The starting design was a 63-residue helical minibinder against an ABM domain-containing protein from Helotiales.

Target sequence: MRLRRFALWWCIHLIAIIFPKEGKADRVAELLDEISTHIKATEPGTLKYEIKKEVNKKTGAVEIIMFESYKDRTAIAAHGSSEEFKAFGKKLKDEDLIAKPMELKFLKHVGGFSSRL

Starting binder: SEEEREARVERQFRALERRADEAPPDGPASSAAQIGRLFRGDPELLREMLRANIELFASILAQ

This is the structural model for those sequences.
Amino acid sequence: MRLRRFALWWCIHLIAIIFPKEGKADRVAELLDEISTHIKATEPGTLKYEIKKEVNKKTGAVEIIMFESYKDRTAIAAHGSSEEFKAFGKKLKDEDLIAKPMELKFLKHVGGFSSRL
Amino acid sequence: SEEEREARVERQFRALERRADEAPPDGPASSAAQIGRLFRGDPELLREMLRANIELFASILAQ
Repeated sequence: MRLRRFALWWCIHLIAIIFPKEGKADRVAELLDEISTHIKATEPGTLKYEIKKEVNKKTGAVEIIMFESYKDRTAIAAHGSSEEFKAFGKKLKDEDLIAKPMELKFLKHVGGFSSRL
Repeated sequence: SEEEREARVERQFRALERRADEAPPDGPASSAAQIGRLFRGDPELLREMLRANIELFASILAQ
């Protein structure tokens, strides 16, 4: 328990905000879910990789928000340089799925709890 | 060309270092500044990530 709390403060947390073209959010989410299976199997330093989609948007394209956590900068670089992530980027371009480039927001743990589940 | 690509990577690397150096330690820091700080201890690892993601980091530096 105490060692897990130290790891949480030293882990790197971020959000990636992805901007699919209108009508394309489900396809982008599908592609991300496919690579999440490979990430879980091959990237032990990727500690959290959750794919969530905006709901109840009245107008415009739905945004996808990734919630990601990494053990350290080596884990981030391994993910960002992986063949699977590169192939994902190629599919986004080839299928014309994205309205604008993603945004990254790096986060600091400041308190609260993560899950009752 | 490979030479042009590496020159672009080096410009992005230096820009990230400058953003990390310019950001106030107690104030808000852009994503670029935070990335630069995160990789300060391993500059070749950052260059490798830049090579794989040139257009993404161009966008991050523009924000």

All structures and binding effects here were predicted by computation, and none was measured.

The binder's second helix lay across the target's strand residues Ile12, Leu104 and Phe106 and reached Arg73 and Ile76 on a target helix. Its third helix followed the target's helical surface from Arg73 to Ser81, and its fourth met target Pro101, Met102 and Leu104. All mutations below were made in the binder, with the starting design as the first lead.

## Step 1: G41N, A52L

Binder Gly41, in a loop, grazed target Arg73, and Ala52 in helix 3 rested against target Ser81. The variant ranked worse and could not be placed reliably. Leucine may have been too large, or the loop may have needed glycine's flexibility.

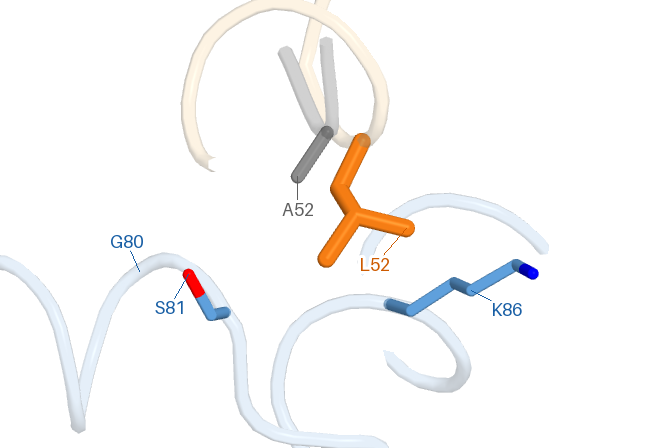
A52L near target Gly80, Ser81 and Lys86, with the old side chain gray, the new one orange and target residues blue. The close-ups each come from a single predicted structure, whose polar contacts are dashed; only those that persist from model to model count as bonds in the text.

## Step 2: I35M, F39E, G41Y, N53S

In helix 2, Ile35 touched target Phe106 and Phe39 covered target Arg73 and Ile76. Among the loop residues, Gly41 skirted that arginine and Asn53 hydrogen-bonded to the backbone of target Gly80. Predicted affinity decreased sharply, and no clear binding mode emerged. Putting a charge against Ile76 and shortening a hydrogen-bonding side chain were both plausible costs.

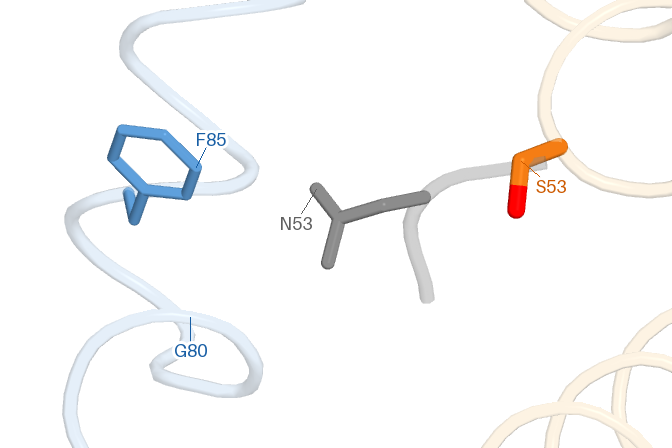
N53S overlaid on the earlier design's pose, with target Gly80 and Phe85.

## Step 3: L38W, D42Y, M49L, A52R

Binder Leu38 sat against target Ile12 and Arg73, its backbone hydrogen-bonding to the arginine, which the loop's Asp42 only brushed. Met49 lay on target Ile76 and Ala77, and Ala52 on target Ser81. This combination came out far behind in the prediction. Its placement was uncertain, perhaps because three larger side chains crowded the interface.

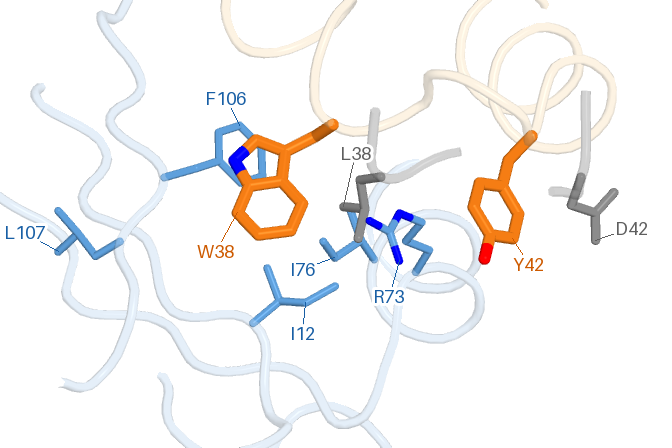
L38W and D42Y among target Ile12, Arg73, Ile76 and Phe106.

## Step 4: I35V

Ile35 leaned on the ring of target Phe106. Trimming it to valine left predicted affinity about the same, and the mutation was not kept. Valine still reached the ring, suggesting that the extra carbon was dispensable, although binder Ala52 lost contact with target Ser81.

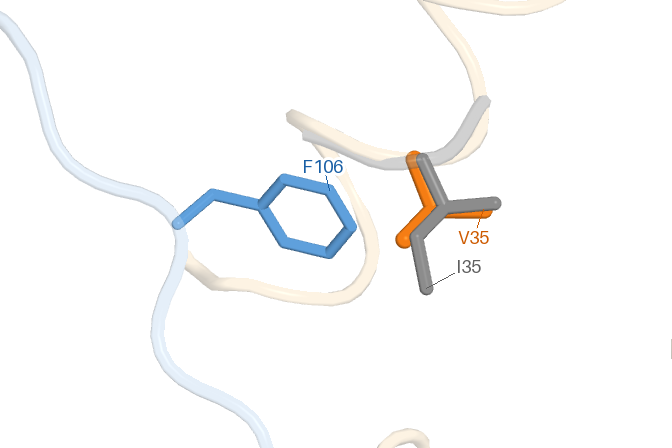
I35V beside target Phe106.

## Step 5: M49F

Met49 in helix 3 covered target Ile76 and Ala77. The phenylalanine variant ranked about level with the current lead, so methionine stayed. The ring kept both contacts and added target Gly80. This nonpolar patch apparently accepted either side chain, with no evident reward for wider coverage.

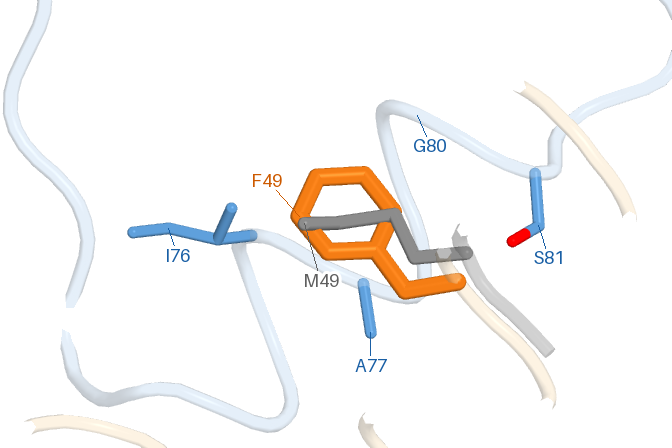
M49F with target Ile76, Ala77, Gly80 and Ser81.

## Step 6: L38W, Q63S

Leu38 bridged target Ile12 and Arg73, while the terminal Gln63 lay at the fringe of target Met102 and Glu103. The pair was predicted to weaken binding and gave no dependable pose. Tryptophan had now appeared in two losing variants, hinting at limited room, though it was never tested alone.

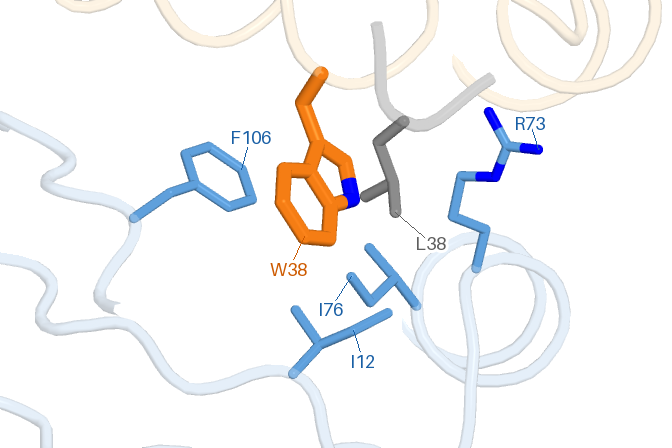
L38W with target Ile12, Arg73, Ile76 and Phe106.

## Step 7: S31Y, Q34M

In helix 2, Ser31 touched target Leu104 and hydrogen-bonded to its backbone, and Gln34 lay against target Phe106. By the model, the variant was less likely to bind. Its contacts were unresolved, but tyrosine may not have fitted so close to the strand.

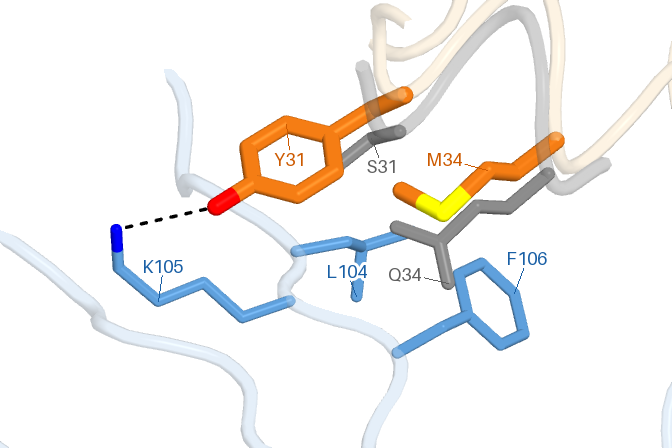
S31Y and Q34M along target Leu104, Lys105 and Phe106.

## Step 8: I35K, L45R, L56G, I60V

Ile35 met target Phe106, and Leu45 in helix 3 met target Arg73 and Ala77. In helix 4, Leu56 and Ile60 touched target Met102 and Leu104, respectively. The variant ranked far worse, with no settled orientation. It probably gave up hydrophobic contact on three helices while bringing a positive charge near Arg73.

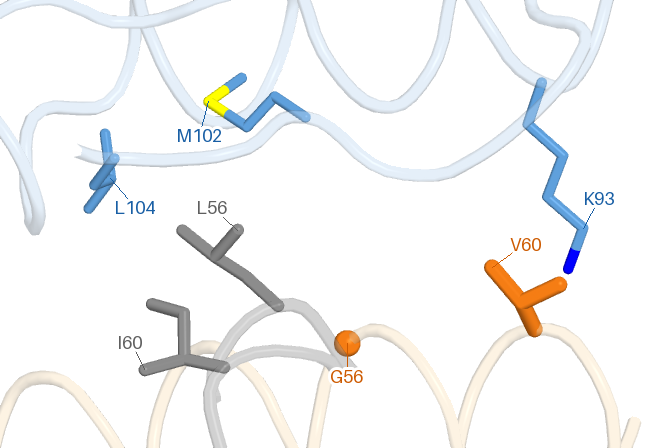
I60V and L56G overlaid on the earlier design's pose, with target Lys93, Met102 and Leu104.

## Step 9: S31A

This mutation removed the hydroxyl of Ser31, the residue hydrogen-bonded to the backbone of target Leu104. Predicted affinity increased, and the variant became the current lead. Alanine lost the bond but nestled against both Leu104 and target Phe106. In this background, a snug nonpolar fit seemed to be worth more than the polar link.

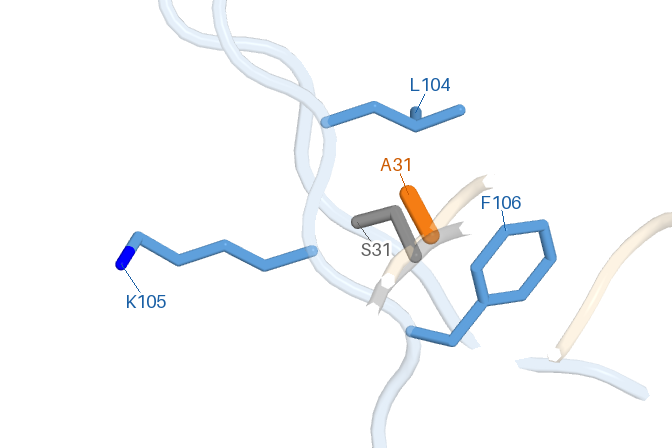
S31A beside target Leu104, Lys105 and Phe106.

## Step 10: F39Y, L45V, L56E, I60L

In the current lead, Phe39 and Leu45 shared target Arg73 and Ala77, with Phe39 also on target Ile76. Leu56 contacted target Phe85 and Met102, and Ile60 skimmed target Met102 and Leu104. The mutations were predicted to weaken binding greatly, leaving the pose in doubt. Glutamate in the nonpolar surroundings of position 56 was a likely contributor.

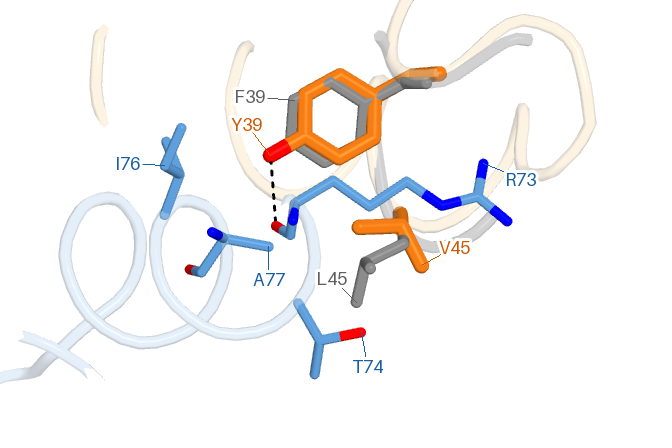
F39Y and L45V facing target Arg73, Thr74, Ile76 and Ala77.

## Step 11: A31V, L38A, D42N, L45F

Ala31 sat on target Leu104 and Phe106. Leu38, Leu45 and, more loosely, Asp42 surrounded target Arg73. The variant fell far behind in the prediction and had no trustworthy placement. Alanine may have left a gap at position 38, while the larger residues at 31 and 45 may have held the surfaces apart.

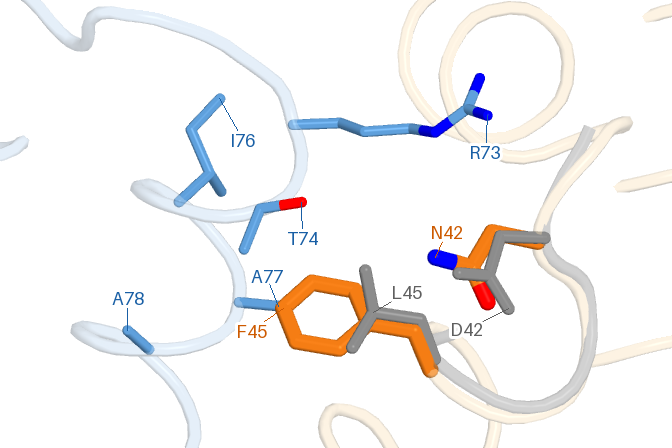
L45F and D42N overlaid on the earlier design's pose, near target Arg73, Thr74 and Ala77.

## Step 12: Q34I, L38I, F39A, L45V

Gln34 touched target Phe106, while Leu38, Phe39 and Leu45 enclosed target Arg73. The model made this variant much less likely to bind and offered no firm pose. Losing the Phe39 ring and reshaping both leucines plausibly undid the packing around the arginine.

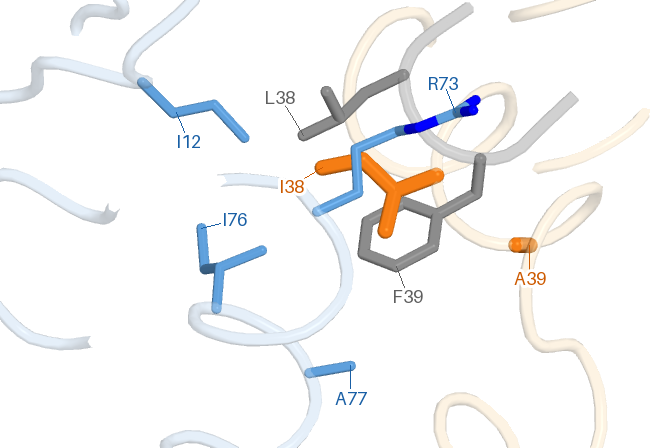
L38I and F39A with target Ile12, Arg73, Ile76 and Ala77.

## Step 13: Q34E

Gln34 rested on target Phe106. With glutamate there, predicted binding was essentially unchanged, and the current lead kept glutamine. The ring contact survived, suggesting that the similar shape mattered more than the new charge.

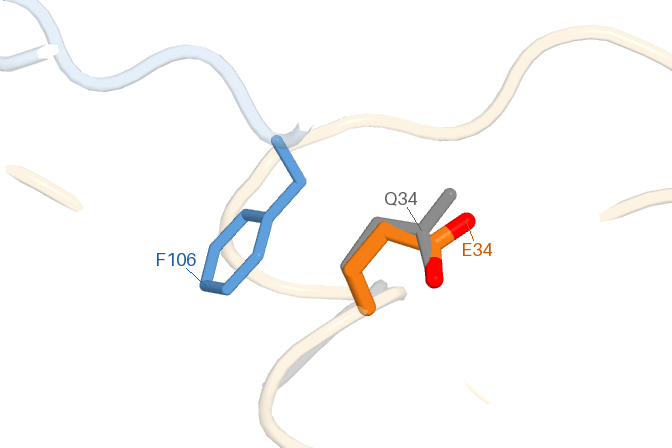
Q34E next to target Phe106.

## Step 14: D42E, E48K

Asp42 in the loop only just reached target Arg73, as Glu48 in helix 3 did target Ser81. The pair came out ahead in the prediction and was carried forward.

Glu42 now lay against Arg73 in a salt bridge, probably helped by its extra methylene, and Lys48 settled on Ser81. The backbone of binder Arg40 gained a hydrogen bond to Arg73, while binder Leu45 lost contact with that residue. Binder Arg5 also came near the like-charged target Lys86. Either mutation, or both, could have supplied the gain.

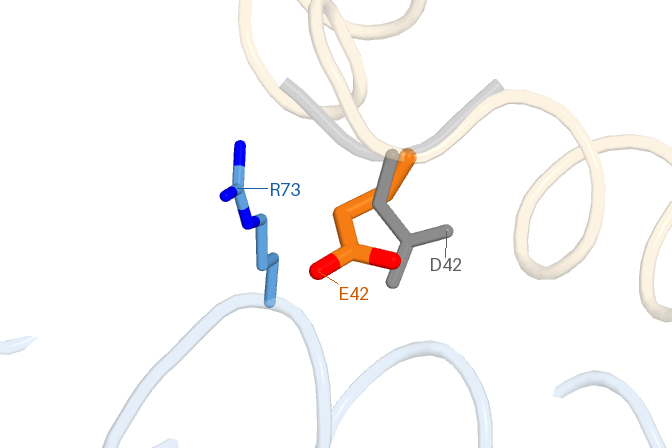
D42E with target Arg73.

## Step 15: L16F, A31S, I54P, I60F

Leu16 in helix 1 and Ile54 at the start of helix 4 had no lasting contact with the target. Ala31 touched target Leu104 and Phe106, and Ile60 touched target Met102. The variant ranked better and became the current lead.

Phe60 spanned Met102 and Leu104, and Ser31 traded alanine's packing for the hydrogen bond to the Leu104 backbone. Binder Glu55 formed a salt bridge with target Lys93, and Leu45 regained target Arg73. Leu38 exchanged target Ile12 for Phe106, while Phe39 lost target Ala77.

The larger ring at position 60 may have helped, but no mutation was isolated, so serine's return did not show it to be better than alanine. Phe16 and Pro54 formed no persistent target contacts that could explain an effect.

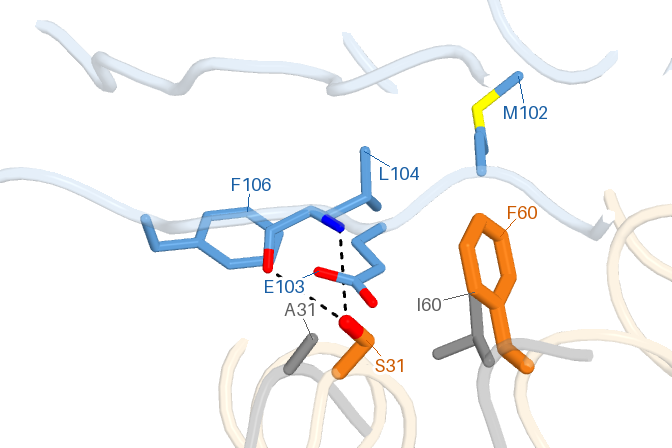
A31S and I60F along target Met102, Glu103, Leu104 and Phe106.

## Step 16: R40E, E42W, L56Y, F57N

The Arg40 backbone and Glu42 side chain both held target Arg73. Leu56 lay against target Phe85 and Met102, and Phe57 grazed target Gly80. Predicted affinity decreased steeply, and the current lead was retained. No reliable complex was modelled. Tryptophan could not keep the salt bridge, and the helix 4 mutations may have disturbed packing.

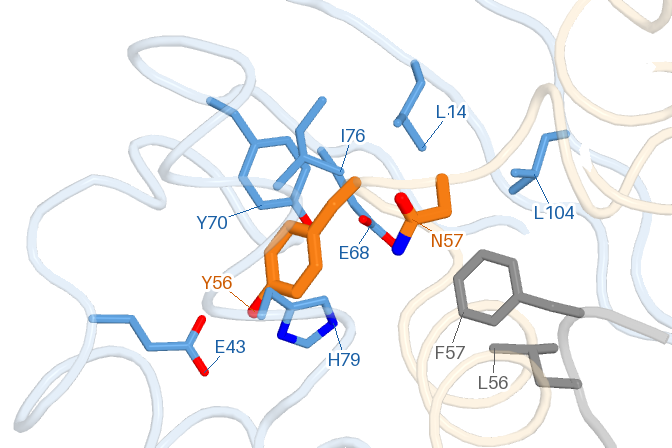
L56Y and F57N overlaid on the earlier design's pose, with target residues including Ile76, His79 and Leu104.

## Final design

The best design came from step 15 and ranked far better than the start, with a confidently predicted interface. It carried L16F, D42E, E48K, I54P and I60F, with position 31 back at serine.

Final binder: SEEEREARVERQFRAFERRADEAPPDGPASSAAQIGRLFRGEPELLRKMLRANPELFASFLAQ

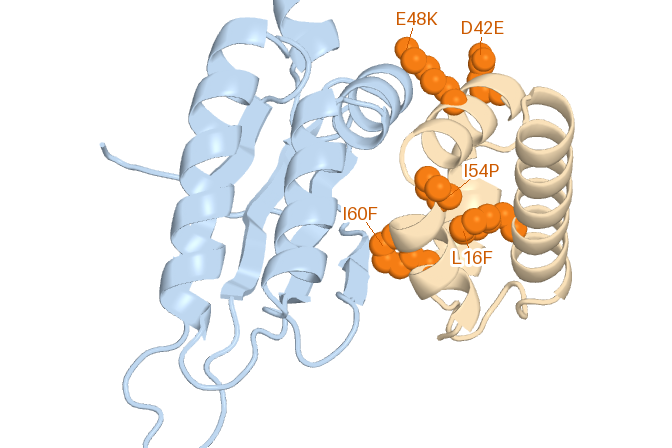
The final complex, with the target pale blue, the binder pale orange and side chains that differ from the start as orange spheres.

## What the predictions favored

Around target Arg73, the predictions favored hydrophobic binder residues Leu38, Phe39 and Leu45, supported by backbone hydrogen bonds and a Glu42 salt bridge. Along the target helix, position 49 accepted methionine or phenylalanine, and the best design had Lys48 and a small Ala52 against target Ser81, with Asn53 bonded to target Gly80.

The target's Leu104 and Phe106 suited alanine or serine at binder position 31, glutamine or glutamate at 34, and isoleucine or valine at 35. Nonpolar Leu56 and Phe60 covered target Met102, and Glu55 paired with target Lys93.

The predictions disfavored variants with added bulk at 31, 38 or 52, charges at 35, 39, 45 or 56, or hydrophobic anchors cut down to alanine or glycine. These cautions all came from combined mutations, so the cost of each remained an inference.